Engineer: The target is a winged helix-turn-helix transcriptional regulator from Sulfitobacter.

Target sequence: MLDDQDRRLLRYWQADPSLSPGELAERCGMTPGRAARRIARMEEAGVVEGLGAVINWSALGYSVEVSLRVTLDKTQGNAFDSFLAEARKVPEVIEVQTFLGRVDARLSIIARDMAHYQEIYRARILTLPHIADIEALMHVARIKSEETLPL

Starting binder: SYYAEMRDLSNNPNPSDEQIERVVKKFLREFFGGMDIEVEEVRVGDIDRDEEILAIPAEVRFKGSDEWRTANLYLRLIGKKWYLIWLEYSLQ

The predicted pose of the binder on its target:
Amino acid sequence: MLDDQDRRLLRYWQADPSLSPGELAERCGMTPGRAARRIARMEEAGVVEGLGAVINWSALGYSVEVSLRVTLDKTQGNAFDSFLAEARKVPEVIEVQTFLGRVDARLSIIARDMAHYQEIYRARILTLPHIADIEALMHVARIKSEETLPL
Amino acid sequence: SYYAEMRDLSNNPNPSDEQIERVVKKFLREFFGGMDIEVEEVRVGDIDRDEEILAIPAEVRFKGSDEWRTANLYLRLIGKKWYLIWLEYSLQ
């Protein structure tokens, strides 16, 4: 069922769920379109059920997952602590990871739909202290034409 | 659900590059507009077509900036409708 390229994609993606289809494609030696297709088919087939714990957020009405890779302006000595304290207060941020390097933090955000994510961004992410840069990867779990599914 | 289905491409399983560019430019202006961010210009790169997938490299330049930022879209054809499944973008 899974070929060697599918398994290679999963290996990289499991190790870093914030990797985009383009980043995964580069690491696996395929085009971004091919990587996205393989991932989408694995999700549809149930090979990939989620990117976090055992919670299937789509089943609970959350169709949008966003991974933010955040670089902080660390000119103030408390930048990390201030950012983390405020980020942990955001209910839709379901995971916060910190790093040493170019990317300082990664936030995992769950939203009901794209409009809900846009509101979360304006109301809760934009106000987080000391952000210098954000790289965002949005994954939309709804892939069928059934617009009336409970969300 | 507007952003999930790319309605301007639905019922067209093989849209032209020009049609894709037009729809992507409209989408990116609306998406960032929903975040209170005004897009000054959009440019779309070489579209990667792989069976039911369109991988669309794009860049945006925001009002008040001279920097180009990534805004890549991935669309999937299901039945006769195109859906946005991934959006990768960067902000300053």

Analyst: Every structure and every effect on binding here is computed, not measured.

Engineer: Does W86E, in the binder's fifth strand, reduce its affinity for the target?

Analyst: No, it raises the predicted affinity. The starting binder has no reliable placement, whereas E86 lies against target P21, L137 and H139 and hydrogen-bonds to H139. A smaller, polar side chain probably suits this spot better than tryptophan. This becomes the working design.

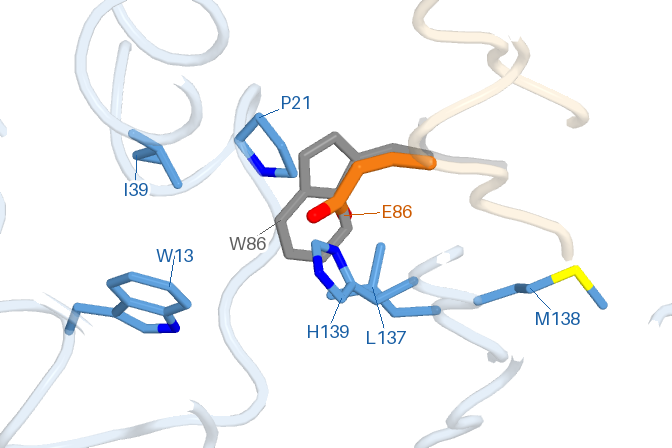
W86E near target P21, L137 and H139, with the old side chain gray, the new one orange and target residues blue. Dashes in these pictures mark polar contacts in a single prediction; some don't hold up in repeat predictions, and the text doesn't count them.

Engineer: After Q92H, at the C-terminus, does the binder bind more or less avidly?

Analyst: Apparently neither; predicted binding is about the same. Glutamine grazes target A132, and histidine brushes I131 through I134, probably too lightly to matter. The edit is not kept.

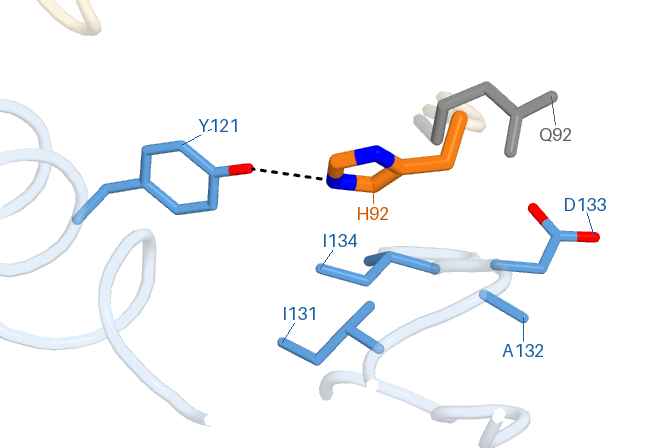
Q92H with target I131, A132, D133 and I134.

Engineer: Do D50L in strand 2 and E86R, L87Y and L91V in strand 5 compromise recognition?

Analyst: Yes, severely: the prediction no longer settles on a pose. In the working design, D50 forms a salt bridge with target R37, which leucine cannot make. E86 bonds to target H139, while L87 and L91 pair backbones with target M138 and I134. Several contacts are at stake, so no single edit can be blamed.

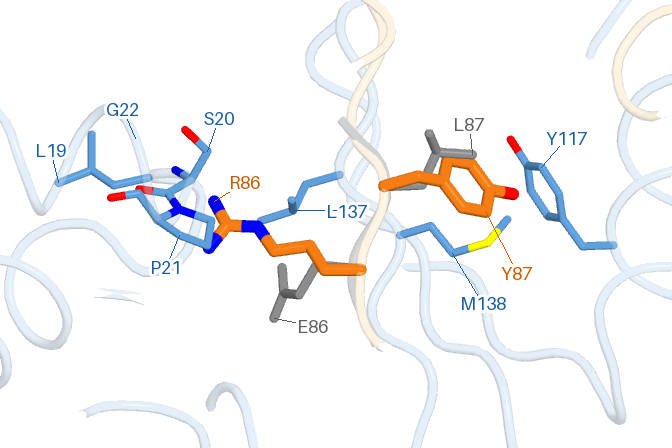
L87Y and E86R overlaid on the earlier pose, near target P21, L137 and M138.

Engineer: Do E30V in helix 1, E52W in a loop, I53S in strand 3 and Y89F in strand 5 reduce affinity?

Analyst: Yes, predicted affinity falls sharply, with no dependable pose. E30 only skims the target, but E52 forms a salt bridge with target R41, I53 rests on target G33, A36 and R37, and Y89 hydrogen-bonds to target Y117. Losing the tyrosine hydroxyl is one plausible cause among several.

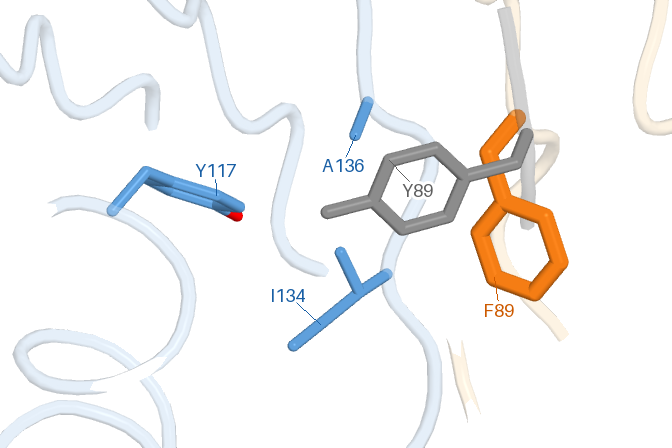
Y89F overlaid on the earlier pose, with target Y117, I134 and A136.

Engineer: After the loop edit G79D, is binding more or less avid?

Analyst: Neither, by the prediction. Position 79 makes no lasting target contact as glycine or aspartate. Binder E51 gains a salt bridge with target R37, to no evident benefit, and the working design stays.

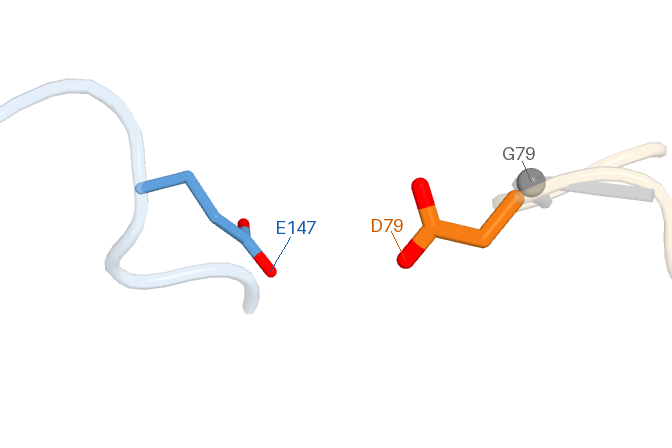
G79D with target E147.

Engineer: Do F31N in helix 1, I53W and L87I compromise recognition?

Analyst: Yes, predicted recognition is badly compromised, and the placement becomes uncertain. F31 nestles among target M114, Y117, Q118 and M138, a largely hydrophobic patch that small, polar asparagine would probably fill poorly. The other edits enlarge or reshape side chains that also touch the target, so the cause is unresolved.

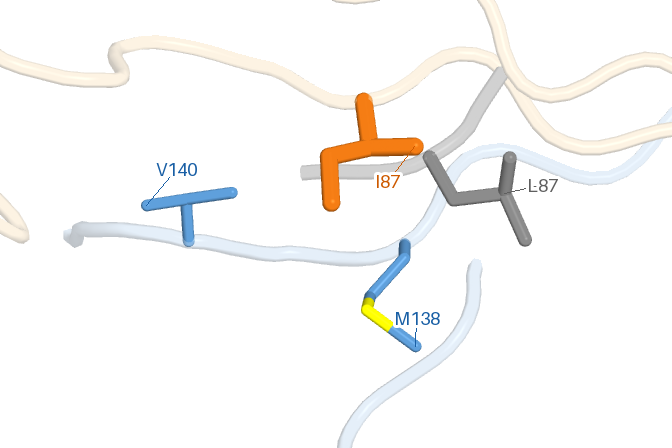
L87I with target M138 and V140.

Engineer: Do L84P, E86F and L91M, all in strand 5, reduce affinity?

Analyst: Yes, predicted affinity drops steeply and no clear pose remains. L84 and L91 rest on target M114 and Y121 in the working design. Proline may distort the strand, and phenylalanine cannot reproduce E86's hydrogen bond, but these effects aren't separated.

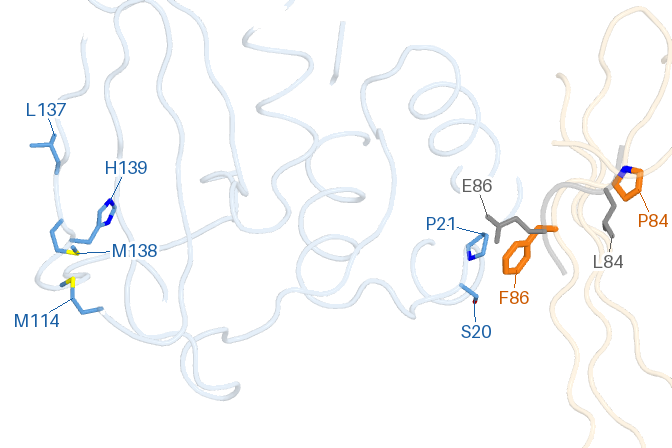
E86F and L84P near target P21, M114, L137 and H139.

Engineer: After E52D, I53V, L91V and Q92H, does the binder bind more or less avidly?

Analyst: More avidly, the model suggests. The shorter D52 and V53 give up their contacts around target R37, including the salt bridge to R41, so those appear dispensable. V91 keeps the backbone bond to target I134 and packs on that residue instead of Y121. H92 still touches only lightly, and binder L84 leaves target M114. Valine's preference for strands may help, though the contacts don't clearly explain the gain. All four edits enter the working design.

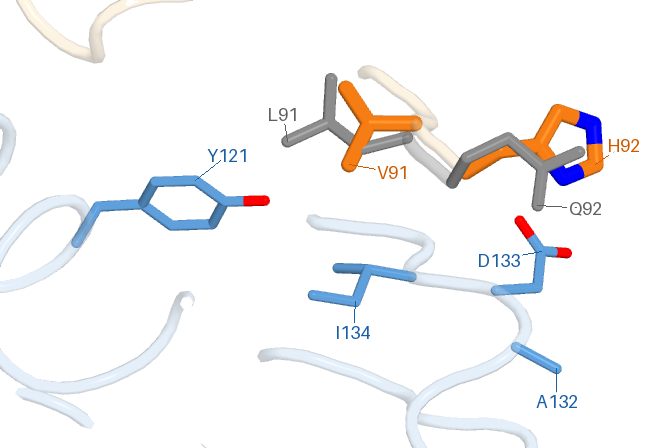
L91V and Q92H with target Y121, A132, D133 and I134.

Engineer: Do K26A in helix 1 and D36L and I37Y in the following loop compromise recognition?

Analyst: No, predicted recognition improves. Position 26 has no stable target contact either way. L36 trades aspartate's salt bridge with target R122 for packing on R122 and L126. Y37 retains isoleucine's contact with target Y121, adds a hydrogen bond to it and reaches L126. Elsewhere, binder H92 settles on target I131, while binder L84 leaves target V140. Better hydrophobic coverage may be the reason, but credit belongs to the set, which is carried forward.

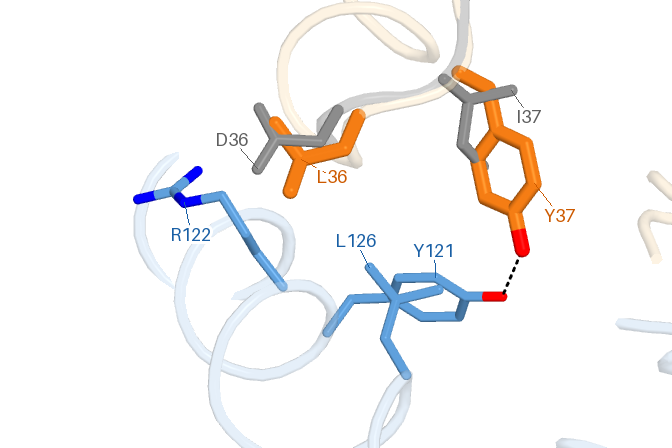
D36L and I37Y with target Y121, R122 and L126.

Engineer: Do Y37M, I85Y in strand 5 and H92W reduce affinity?

Analyst: Yes, predicted affinity is much lower. M37 scarcely reaches target Y121 and loses the hydrogen bond, and both it and L36 lose target L126. Y85 preserves the backbone bond to target V140. W92 spreads over target L126 and I131 through I134, even bonding to I131's backbone, yet the variant fares worse. The tryptophan may be taking space from the binder's loop.

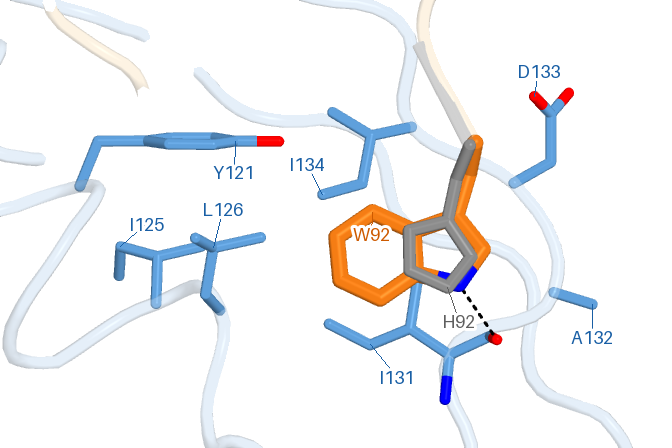
H92W, with the old binder overlaid on the new pose, near target L126 and I131 through I134.

Engineer: After L87N alone, is binding more or less avid?

Analyst: Far less avid in the prediction, with no trustworthy pose. L87 both pairs with the backbone of target M138 and packs against that residue. Asparagine could in principle make the same backbone bond, so the loss probably reflects its polarity or weaker preference for strands.

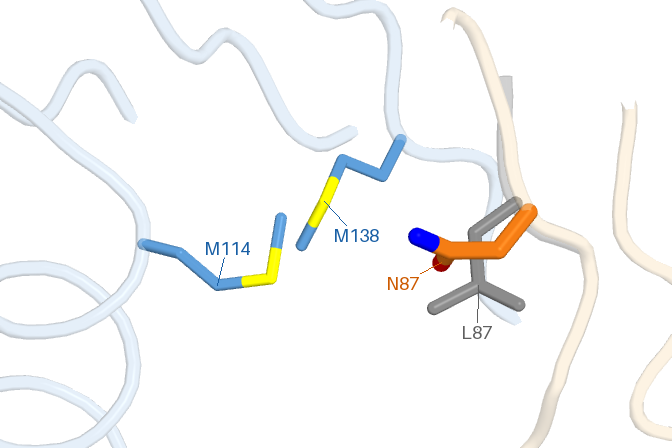
L87N overlaid on the earlier pose, with target M114 and M138.

Engineer: Do I85V, E86A and L87Y compromise recognition?

Analyst: Yes, heavily; the model cannot place this variant with confidence. In the working design, these consecutive residues run along target L137 through V140. Alanine offers less surface to target L137 and H139, and tyrosine may crowd target M138, but either explanation is tentative.

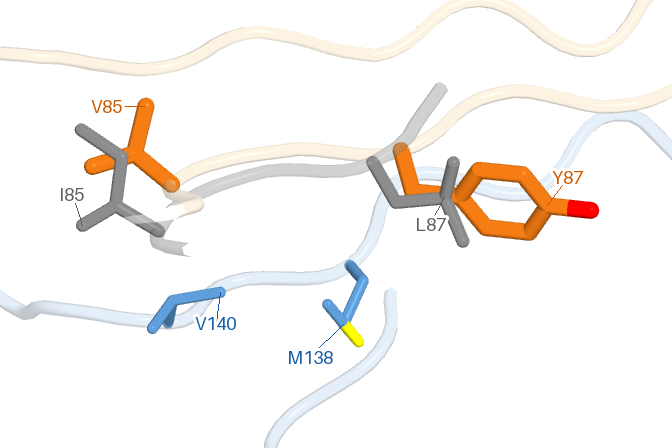
L87Y and I85V with target M138 and V140.

Engineer: Do R69D in strand 4, E88L and Y89L reduce affinity?

Analyst: Yes, greatly in the prediction, and the pose is unresolved. R69 forms a salt bridge with target D133, so aspartate would put like charges together. Leucine at 89 cannot make the side-chain hydrogen bond to target Y117. E88 has only glancing contacts, making the other two edits likelier suspects.

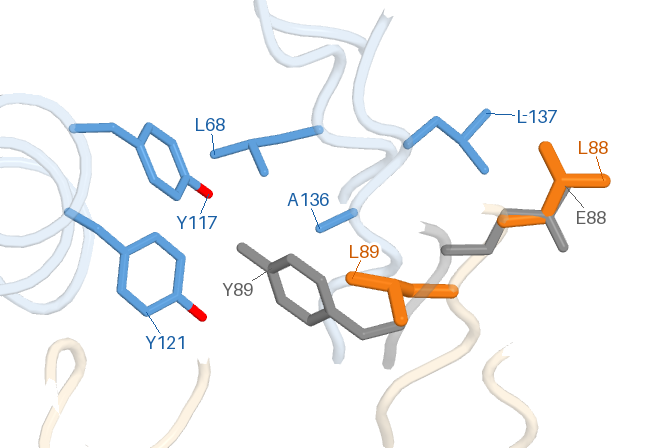
Y89L and E88L with target Y117, Y121, A136 and L137.

Engineer: After M35L, in helix 1, does the binder bind more or less avidly?

Analyst: More avidly, according to the prediction. Both side chains pack on target Y117, Q118 and Y121, so the partners alone don't explain it. Leucine, being less flexible, may fit the same site at a lower cost in lost motion. Binder A4 and H92 gain contact with target V140 and D133, while binder F31 stops packing on target Q118. This becomes the working design.

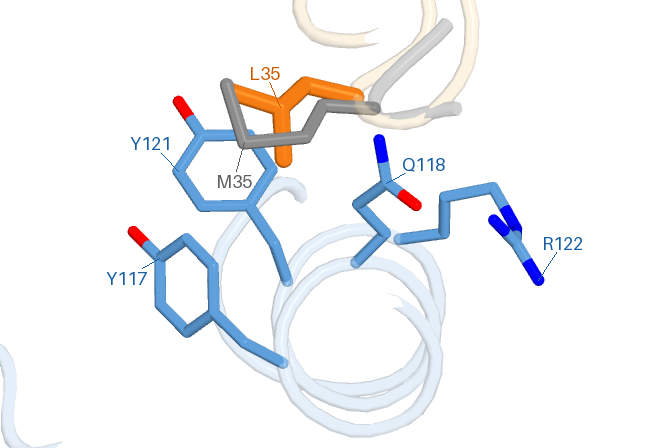
M35L with target Y117, Q118, Y121 and R122.

Engineer: Do G34Q in helix 1 and E86L, L87Y and S90G in strand 5 compromise recognition?

Analyst: Yes, predicted recognition suffers greatly, leaving no convincing pose. G34's backbone hydrogen-bonds to target R122, and a side chain might obstruct that approach. Glycine at 90 removes the side chain beside target E135 and may loosen the strand. With 86 and 87 also changed, the blame can't be assigned.

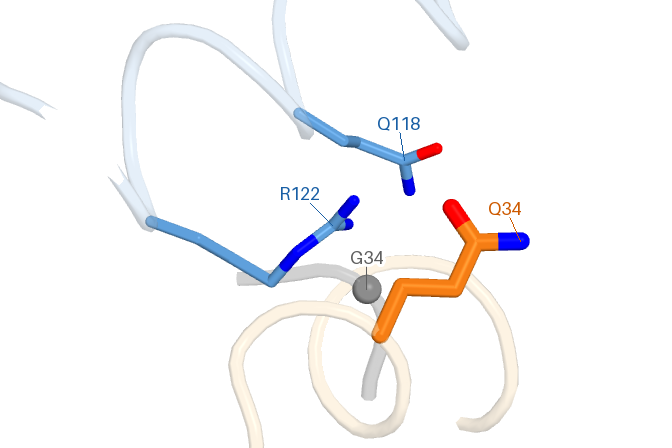
G34Q overlaid on the earlier pose, with target Q118 and R122.

Engineer: Do L36P, R69K and L87P reduce affinity?

Analyst: Yes, predicted affinity plunges, with no settled placement. Proline lacks the amide hydrogen used in strand pairing, making it a likely problem opposite target M138. L36P also removes the leucine covering target R122 and L126. Lysine keeps the charge facing target D133, but its own effect is unknown.

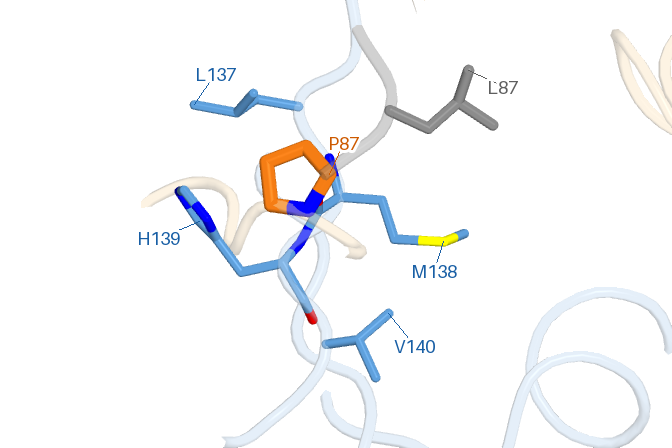
L87P overlaid on the earlier pose, with target L137 through V140.

Engineer: After L35Y, is binding more or less avid?

Analyst: Much less avid, the model indicates, and the pose shifts. Y35 keeps target Q118 and makes a backbone hydrogen bond to R122, but loses Y117 and Y121. Binder G34 and L36 lose R122, and binder A4 loses target V140. Added packing by binder F31, L84 and L87 doesn't compensate. Tyrosine seems too bulky for a site that accepts methionine and leucine.

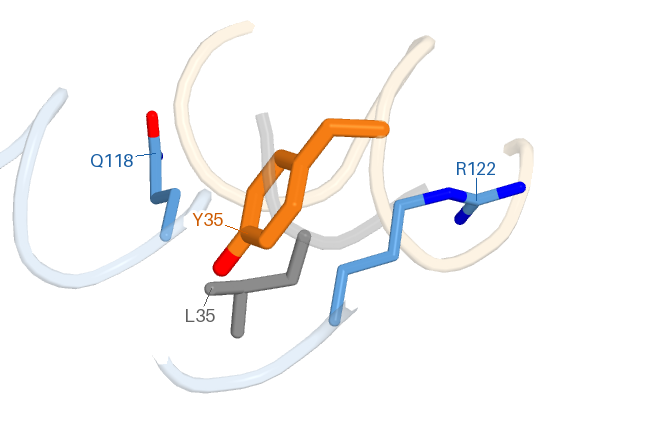
L35Y, with the old binder overlaid on the new pose, near target Q118 and R122.

Engineer: Does E18A, in helix 1, compromise recognition?

Analyst: No, predicted recognition is essentially unaffected. Neither side chain holds a target contact, and binder A4 leaving target V140 seems to matter little. The edit is not kept.

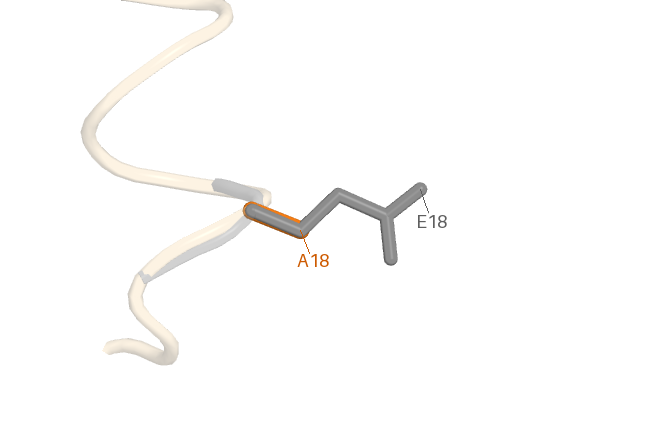
E18A, with no target residue close enough to be drawn.

Engineer: Which design is best overall?

Analyst: The working design carrying K26A, M35L, D36L, I37Y, E52D, I53V, W86E, L91V and Q92H. Its modelled interface is confident, and its predicted binding far exceeds the start's.

Final binder: SYYAEMRDLSNNPNPSDEQIERVVKAFLREFFGGLLYEVEEVRVGDIDRDEDVLAIPAEVRFKGSDEWRTANLYLRLIGKKWYLIELEYSVH

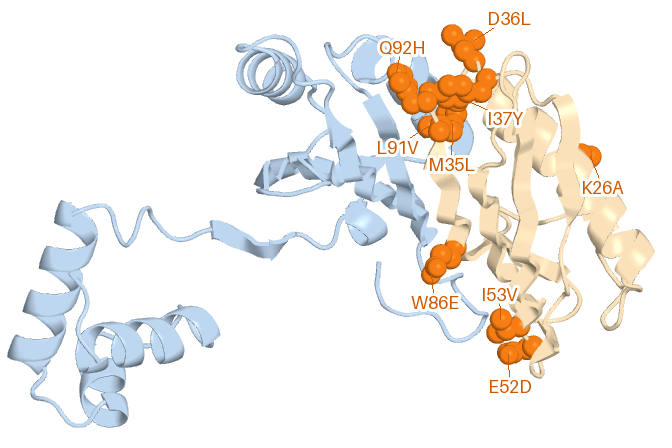
The final complex, with the target pale blue, the binder pale orange and side chains that differ from the start as orange spheres.

Engineer: What does this target want from a binder?

Analyst: The predictions favor a strand whose residues 85, 87, 89 and 91 pair backbones with target V140, M138, A136 and I134. Single edits support glutamate over tryptophan at 86 and leucine over asparagine at 87. Binder Y89 supplies a hydrogen bond to target Y117, and binder R69 a positive charge opposite target D133, though neither is tested alone.

They also favor hydrophobic coverage of the target's helix: F27 and F31 against target M114, a leucine at 35 against target Y117 and Y121, and L36 with a hydrogen-bonding Y37 around target Y121, R122 and L126. Of these, only position 35 is isolated.

They disfavor tyrosine at 35 and polar asparagine at 87 and, less certainly, proline in the pairing strand or a negative charge at 69. Edits away from the interface, at 18 and 79, make little predicted difference.